# Substitutions in a nanobody against a halobacterial CARDB domain-containing protein

The target is a CARDB domain-containing protein from Halobacteria.

Target sequence, possibly a single domain: MNSSNTDNTGDEDTAETDTTSDAPQFEVDEDAPGEFILLRNQPQEPGGVTVGDEFEIAVVLGNAGGESITGEVDVELVPPNEDSGVQTATIVVDDDDEIPSGAARFFTTGLFEATVAGDWELIAGTGIGQVYQTYDPIVTVEERPDD

Starting nanobody, numbered sequentially along the chain: EVQLVESGGGLVQPGGSLRLSCAASGRTSGILYMAWYRQAPGKGRELVAGILGFDNINYADSVKGRFTISRDNAKNTLYLQMNSLRPEDTAVYYCAAALVVDLGRGVVTEGDIEYWGQGTLVTVSS

A model of the two together, with the target as the first chain:
């Protein structure tokens, strides 16, 4: 038996692995420039959304390229009917939030307006090169109760 | 920029239960990963359970079926419900968090942790 009784660092690379079988995993092209990938989205507020509310969406952005990445990406919130307009949010990944090759970070979109009832979708816009797995619909907006 | 404060530790008899809490403050909207680690006397620190994002949960084999991790994003609080406690669960339990995680390895490691709490002592003893 190797006597490694002096290793008290809490190093998790020993025989017991912390393998996360459901962790988001995506292909990384180490020879390519940085590339934004949308890994996940979810409503920031779990309590539901009613017409007239403002709400945010949380997103997980990753980097599928070989170089760290910063920049701006858009996500688009698409209402259930053609009479309502698409709303666009810009997520800024500045130097303090840069994403290394193969890594991921959490962002929020800022406020959207719930203008109509129904199922809304969030889709990748300008700057996002790939999409991994997202909720669909992102939110179901309820009608306000009558007074 | 993130601060983590654990609570809920104490003395409990074997077979008992405890619920640990970890309150996060500061830049909490960007926390991608949260976890509980523990360190028993004379041993290294080990992962107990972690949550990546909001729904990707893993447990150490030694606690599966007995411990439940959960995260309340509205309160920025991480929980660990510990049931069927054993003397070997005696340790200082630490809350851990990361804003950025390297996903290329398919697993989150202690090296990804950016913020640690001060720890809360759990003693399981008759």
């Amino acid at each position: 038996m190797n006597s490694s009784n002096t290793d008290n660092t809490g190093d998790e690379d020993t025989a017991e692995t912390d393998t996360t079988s459901d962790a988001p995993q995506f292909e990384v092209d180490e020879d390519a420039p940085g590339e934004f990938i949308l890994l996940r989205n979810q409503p920031q507020e779990p309590g539901g959304v009613t017409v007239g509310d403002e709400f945010e969406i949380a997103v997980v952005l990753g980097n599928a390229g070989g170089e760290s990445i910063t920049g701006e990406v858009d996500v688009e919130l698409v209402p259930p009917n053609e009479d309502s307009g698409v709303q666009t949010a810009t997520i800024v990944v500045d130097d303090d939030d840069e994403i290394p090759s193969g890594a991921a970070r959490f962002f929020t979109t800022g406020l959207f307006e719930a203008t109509v009832a129904g199922d809304w979708e969030l889709i990748a816009g300008t700057g996002i090169g790939q999409v991994y797995q997202t909720y669909d619909p992102i939110v179901t907006v309820e009608e306000r109760p009558d007074d | 920029e993130v601060q983590l404060v654990e609570s809920g530790g104490g003395l409990v008899q074997p077979g008992g239960s405890l619920r640990l809490s970890c309150a996060a403050s500061g830049r909490t909207s960007g926390i991608l990963y949260m976890a509980w680690y523990r360190q028993a006397p004379g041993k290294g620190r080990e992962l107990v359970a972690g949550i990546l994002g909001f729904d990707n949960i893993n447990y150490a084999d030694s606690v599966k079926g007995r411990f439940t991790i959960s995260r309340d994003n509205a309160k920025n609080t991480l929980y660990l419900q510990m049931n069927s406690l054993r003397p070997e669960d005696t340790a200082v339990y630490y809350c851990a968090a990361a804003l950025v995680v390297d996903l290329g390895r398919g697993v989150v490691t202690e090296g990804d942790i950016e913020y640690w709490g001060q720890g809360t002592l759990v003693t399981v003893s008759s």

All structures and binding effects described here are computed, and none is measured.

## Trial 1: N56D

Per the prediction, N56D appears to be neutral. In the binder's CDR2, N56 hydrogen-bonds to the backbone of target D22 and rests against D22 and A23. Aspartate trades that bond and the A23 contact for a salt bridge with target R40, while binder N58 reaches target S21. The new charge also lies near the acidic D22, so gains and losses may cancel. The starting design remains the running best.

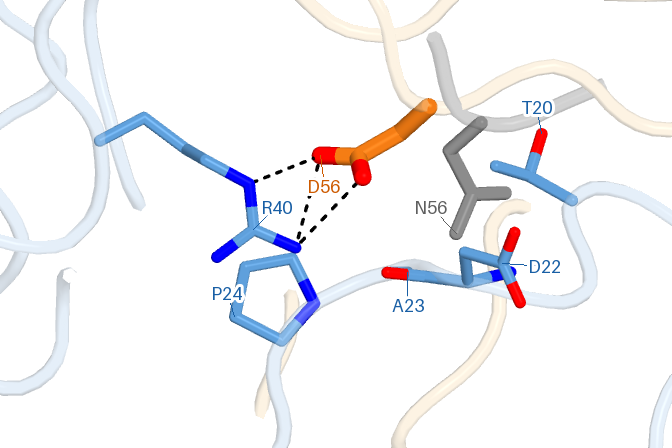
N56D, with the old side chain in gray, the new one in orange, and target T20, D22, A23, P24 and R40 in blue. Here and below, any dashes link polar atoms that lie close in one sampled model; a bond that most other predictions lack is treated as absent in the text.

## Trial 2: G111S

Flag on G111S: possibly no effect on predicted affinity. Neither glycine nor serine at this CDR3 position keeps a stable contact with the target, so the added hydroxyl has no evident partner there. G111 stays.

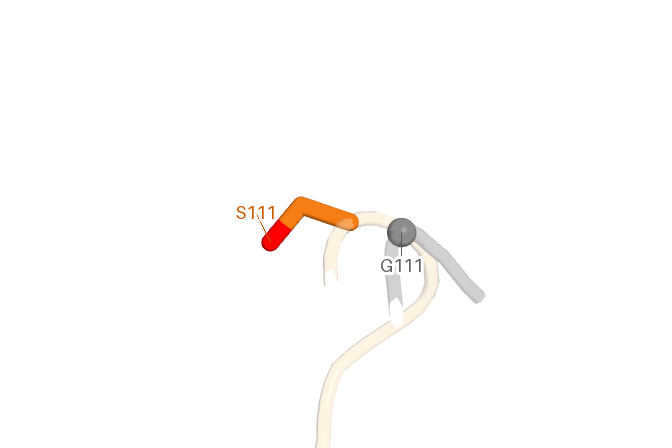
G111S, with no target residue near enough to draw.

## Trial 3: L32I

If you make L32I in this binder, predicted binding drops sharply. L32, in CDR1, lies against target V60, A104 and F106, a hydrophobic patch on the strands. Isoleucine keeps A104 and F106 but exchanges V60 for target R105. Branching closer to the backbone probably fits this patch less well, and a new hydrogen bond from binder R27 to the backbone of target D96 does not compensate. Leucine is retained.

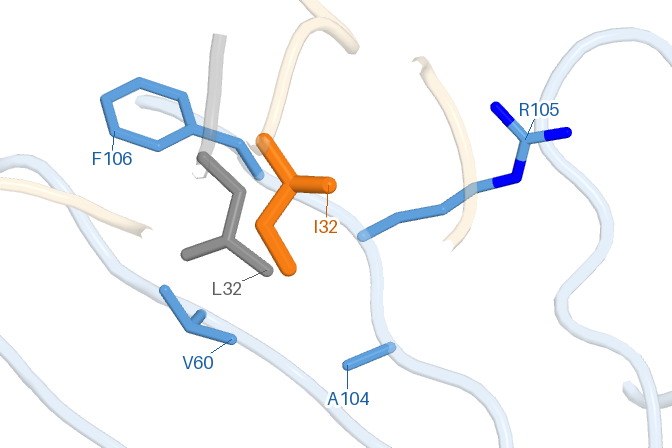
L32I beside target V60, A104, R105 and F106.

## Trial 4: N56Q

The N56Q variant is predicted to bind about as tightly as the running best. The longer amide gives up the contacts with target D22 and A23, including the backbone hydrogen bond, and meets target P24 as the binder repositions. That hydrogen bond therefore seems dispensable, but the substitution brings no advantage and is set aside.

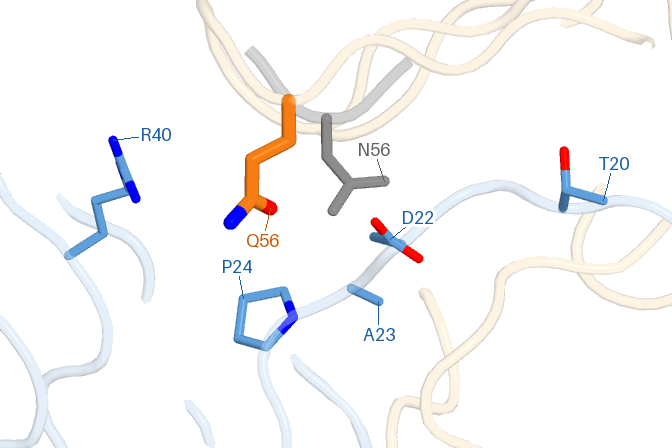
N56Q with target T20, D22, A23, P24 and R40.

## Trial 5: G104N

By the calculation, G104N appears to leave binding unchanged. This CDR3 glycine only grazes target Q25 and G102, and asparagine is similarly peripheral to target V28 and G102. Binder N58 picks up target T20 and binder L103 picks up target P24, without apparent benefit. G104 stays.

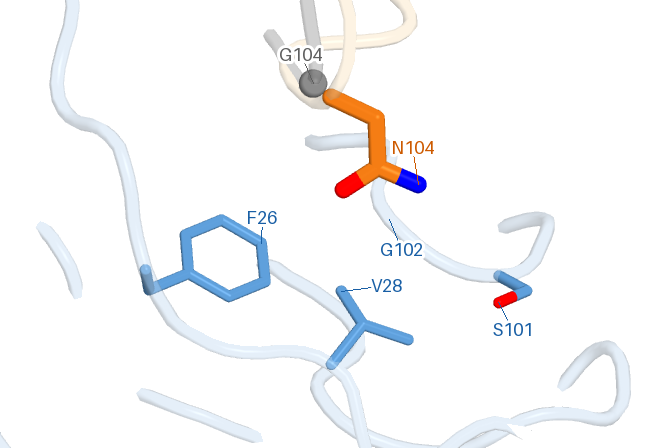
G104N near target F26, V28, S101 and G102.

## Trial 6: V108I

Flag on V108I: a predicted affinity gain. Valine at this CDR3 position has no lasting target contact, whereas isoleucine, larger by a carbon, reaches T20 in a target loop. The binder also settles differently: its N58 hydrogen-bonds to the backbone of target T19, its V100 meets target P100, and its G106 backbone hydrogen-bonds to target Q25. The gain may owe as much to this adjustment as to the direct contact. V108I becomes the running best.

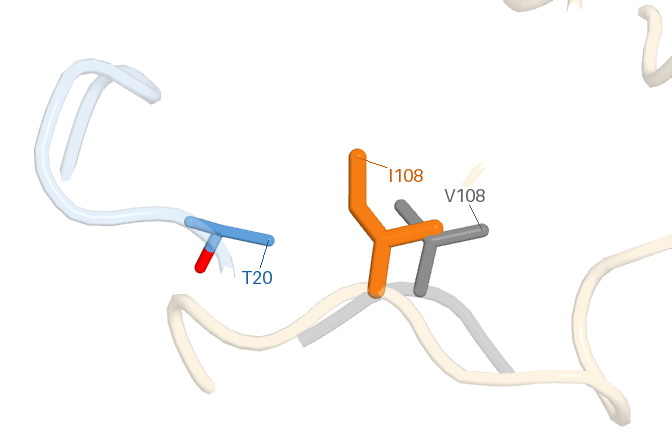
V108I next to target T20.

## Trial 7: V107R

If you add V107R, modelled binding stays about where it is. V107, in CDR3, brushes target T19 and T20. Arginine lies more fully against T19 but forms no salt bridge, although this stretch of the target is rich in acidic residues. An unpaired charge seems to offer little here, and valine is kept.

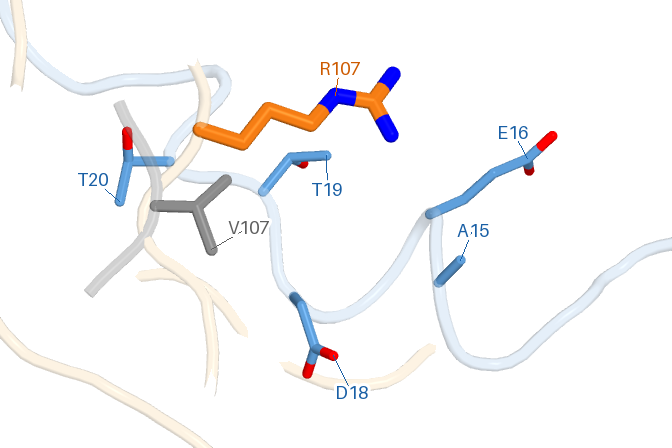
V107R alongside target A15, E16, D18, T19 and T20.

## Trial 8: N58S

The complex with the N58S variant is computed to be about as tight as that of the running best. N58, in CDR2, touches target T19 and hydrogen-bonds to its backbone. The shorter serine loses this and only skims target T20. The bond that appears with V108I thus seems to matter little on its own. N58 stays.

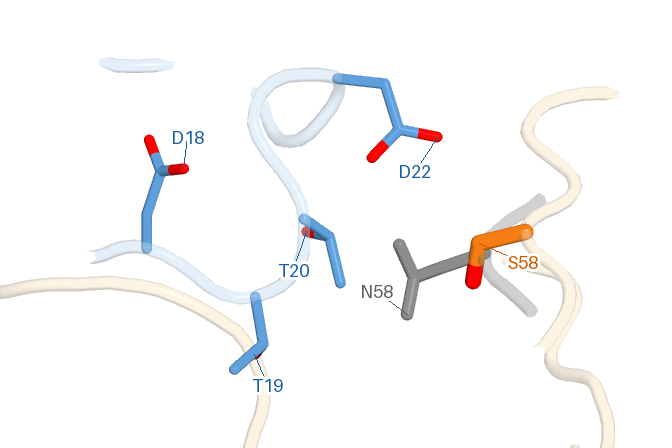
N58S with target D18, T19, T20 and D22.

## Trial 9: D102Y

Per the prediction, D102Y appears to boost binding greatly. Binder D102, in CDR3, makes only glancing contact with target G102 and A103. Tyrosine settles against target P100 and A103, while binder L32 gains contact with target R105 and binder R105 with target G102.

Aromatic rings pair well with proline and small nonpolar side chains, which plausibly explains the gain. Removing a negative charge from the face presented to an acidic target may also help, though this trial cannot separate the effects. The running best now carries D102Y/V108I.

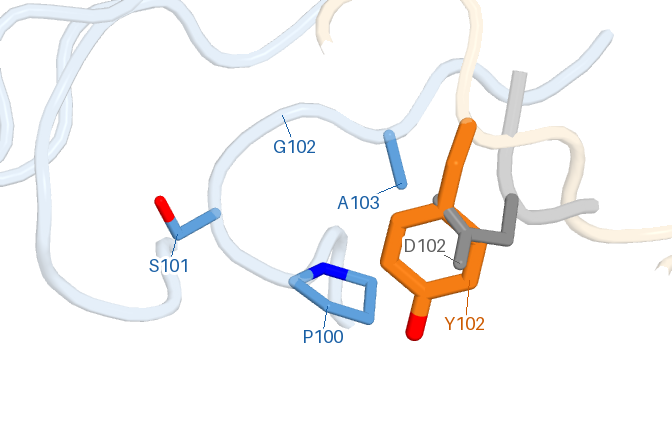
D102Y beside target P100, S101, G102 and A103.

## Trial 10: L32Y

Flag on L32Y: little or no change in predicted affinity. Tyrosine keeps leucine's contacts with target V60, A104 and F106 but loses target R105, and binder N56 loses its hydrogen bond to the backbone of target D22. Both leucine and tyrosine reach V60, unlike isoleucine in trial 3, which suggests that covering this patch matters more than matching leucine's size. L32 stays.

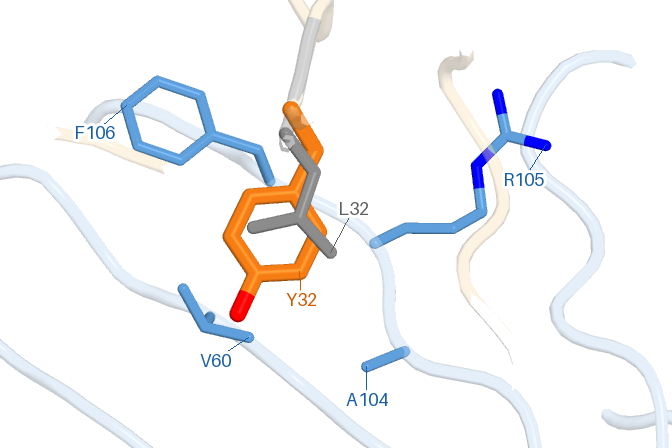
L32Y with target V60, A104, R105 and F106.

## Trial 11: N56D

If you make N56D in the D102Y/V108I binder, binding is expected to hold steady. The hydrogen bond to the backbone of target D22 again gives way to a salt bridge with target R40, this time with a shift in the binder's placement. As in trial 1, the exchange looks even, and it is not adopted.

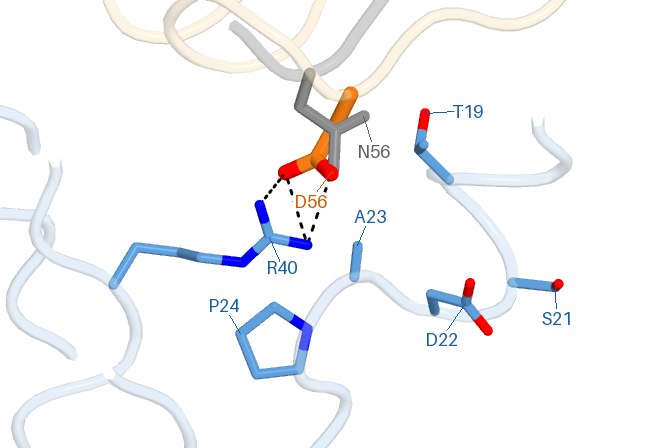
N56D among target T19, S21, D22, A23, P24 and R40.

## Trial 12: R27E

The R27E variant is predicted to hold the target about as tightly as the running best does. R27, in CDR1, forms a salt bridge with target D97 and a hydrogen bond to the backbone of target D96, but sits near the positive target R105. Glutamate has no persistent target contact. Relief of repulsion may offset the lost attraction, or these interactions may simply be weak. R27 is retained.

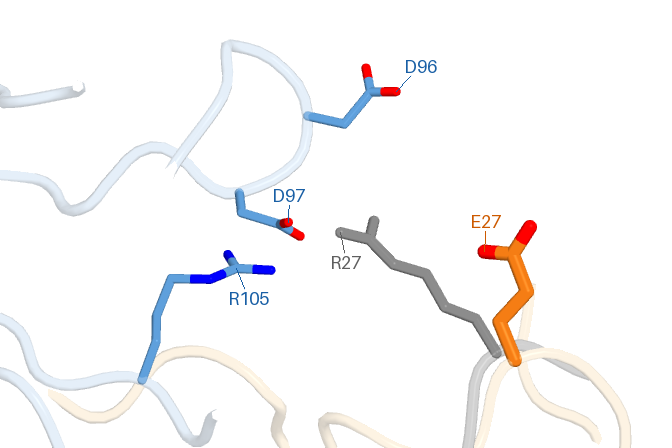
R27E near target D96, D97 and R105.

## Trial 13: L103F

By the calculation, L103F appears to compromise binding severely. L103, in CDR3, sits against target F26 and A104, and its backbone hydrogen-bonds to that of target G102. Phenylalanine keeps all this and adds target P24 and L39.

Its neighbors lose their hold, however. Binder G104 no longer bonds to the backbone of target G102, and binder R105 loses its salt bridge with target E30 and a hydrogen bond to target S101. The bulkier ring probably fits only by displacing the adjoining loop. Leucine stays.

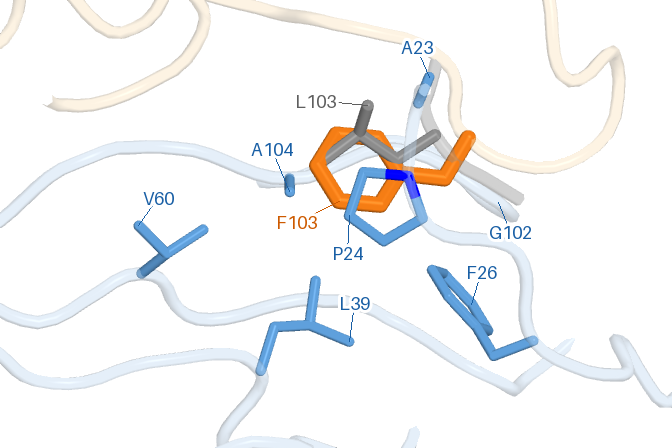
L103F among target A23, P24, F26, L39, V60, G102 and A104.

## Trial 14: N58T

Flag on N58T: computed affinity is essentially level. In the running best, N58 now rests on target T20. Threonine instead touches target T19 and hydrogen-bonds to its backbone. Together with N58S, this suggests that small polar residues are interchangeable here. The substitution is not carried forward.

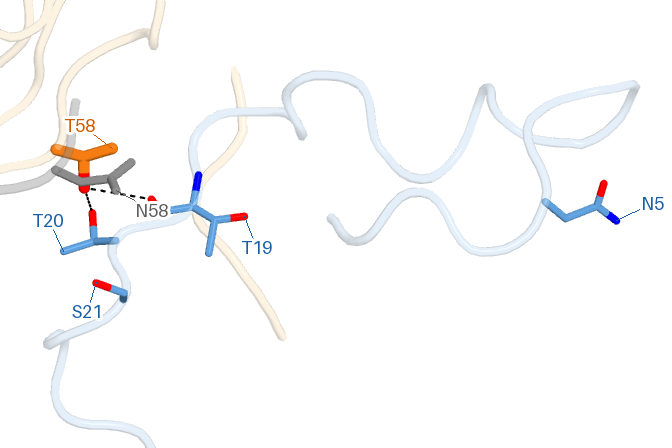
N58T with target N5, T19, T20 and S21.

## Trial 15: F54N

If you make F54N, predicted binding stays put. F54, in CDR2, spreads across target Q42, Q44, A58 and F106, whereas asparagine touches only Q42. The contacts do not explain why losing so much packing costs so little. F54 remains in the running best.

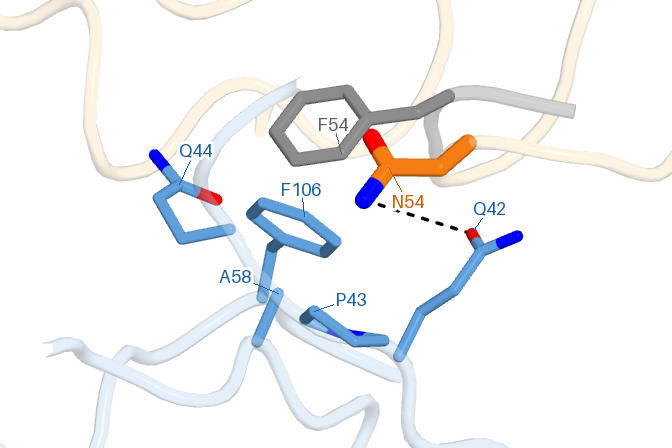
F54N beside target Q42, P43, Q44, A58 and F106.

## Trial 16: L103N

The L103N variant is predicted to bind far less tightly than the running best. Asparagine keeps the contact with target F26 and the backbone bond to target G102, and adds a hydrogen bond to the F26 backbone, but loses target A104. The binder shifts, bringing its V101 against target P24. Binder N56 and G104 lose their bonds to the backbones of target D22 and G102, respectively, and binder R105 loses its salt bridge with target E30.

A polar amide probably suits this nonpolar site poorly. As with phenylalanine, the disruption extends to neighboring residues, suggesting that leucine positions the loop. L103 is kept.

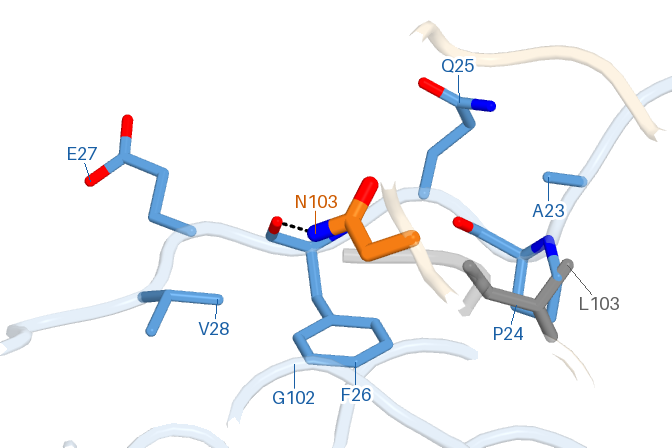
L103N among target A23, P24, Q25, F26, E27, V28 and G102.

## Trial 17: V101W

Per the prediction, V101W appears to weaken binding greatly. V101, in CDR3, pairs its backbone with that of target A104. Tryptophan keeps this hydrogen bond and reaches target A23 and P24, but the binder moves. Its L32 loses target A104 and R105, and its G104 loses the backbone bond to target G102. The indole is likely too large to fit without unsettling the surrounding interface. Valine stays.

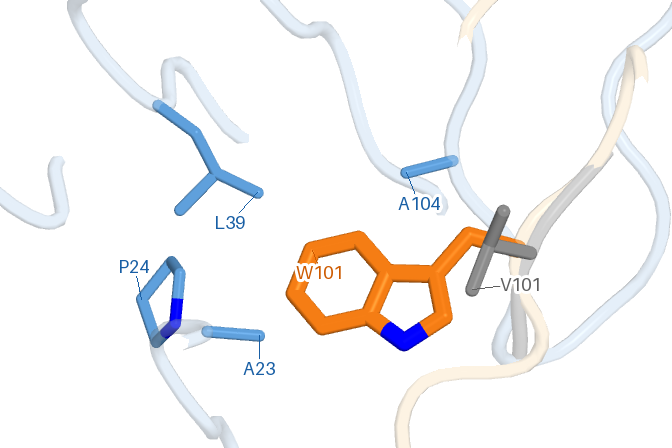
V101W with target A23, P24, L39 and A104.

## Trial 18: G111S

Flag on G111S: no appreciable predicted effect in the D102Y/V108I background. As in trial 2, neither residue engages the target consistently, and the running best is unchanged.

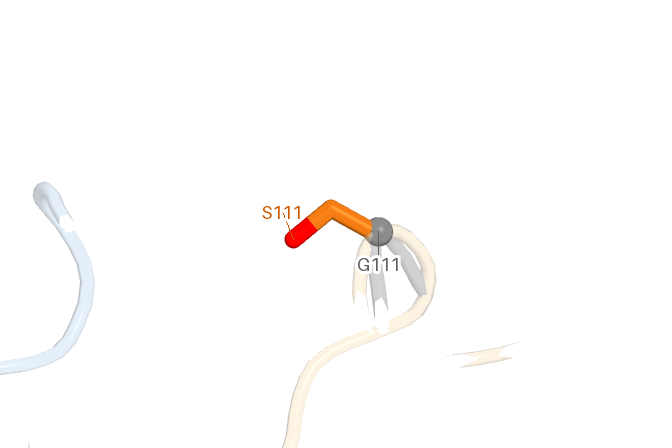
G111S, with the old binder overlaid on the new pose and no target residue near enough to draw.

## The overall best design

The best design is D102Y/V108I. It is predicted to bind far better than the starting nanobody, and its interface is modelled with confidence.

Final sequence: EVQLVESGGGLVQPGGSLRLSCAASGRTSGILYMAWYRQAPGKGRELVAGILGFDNINYADSVKGRFTISRDNAKNTLYLQMNSLRPEDTAVYYCAAALVVYLGRGVITEGDIEYWGQGTLVTVSS

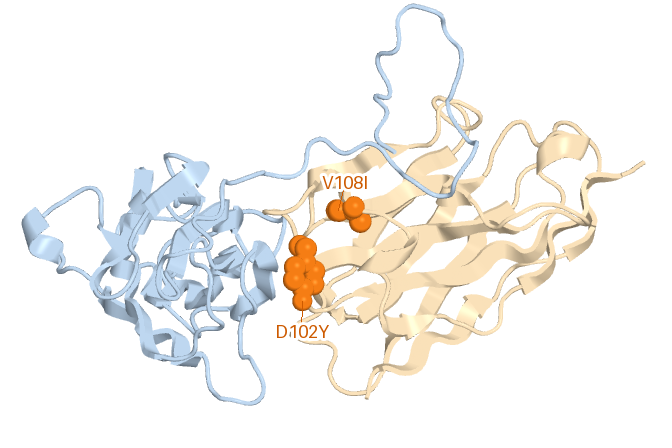
The whole final complex, with the target in pale blue, the binder in pale orange, and the D102Y/V108I side chains as orange spheres.

## What this target wants from a binder

The predictions favor a CDR3 whose backbone lies along the target's 102–104 strand, with binder V101 hydrogen-bonded to target A104 and binder L103 and G104 to target G102. Binder position 101 does better with compact valine than with tryptophan, and 103 prefers leucine against target F26 and A104. Binder R105 pairs with target E30, though its contribution is not tested directly.

Around this core, the predicted gains come with added packing: above all a tyrosine at binder 102 against target P100 and A103, and also an isoleucine at binder 108 against target T20. Binder position 32 favors a side chain that covers target V60, A104 and F106, as leucine and tyrosine do.

The substitutions tried at binder 27, 54, 56, 58, 104, 107 and 111 leave predicted binding about the same, even when a salt bridge comes or goes. The ones to avoid are isoleucine at 32, tryptophan at 101, and phenylalanine or asparagine at 103. Each makes new contacts, but the predictions favor extra contact only where the CDR3 backbone pairing and the hydrophobic patch under binder 32 remain intact.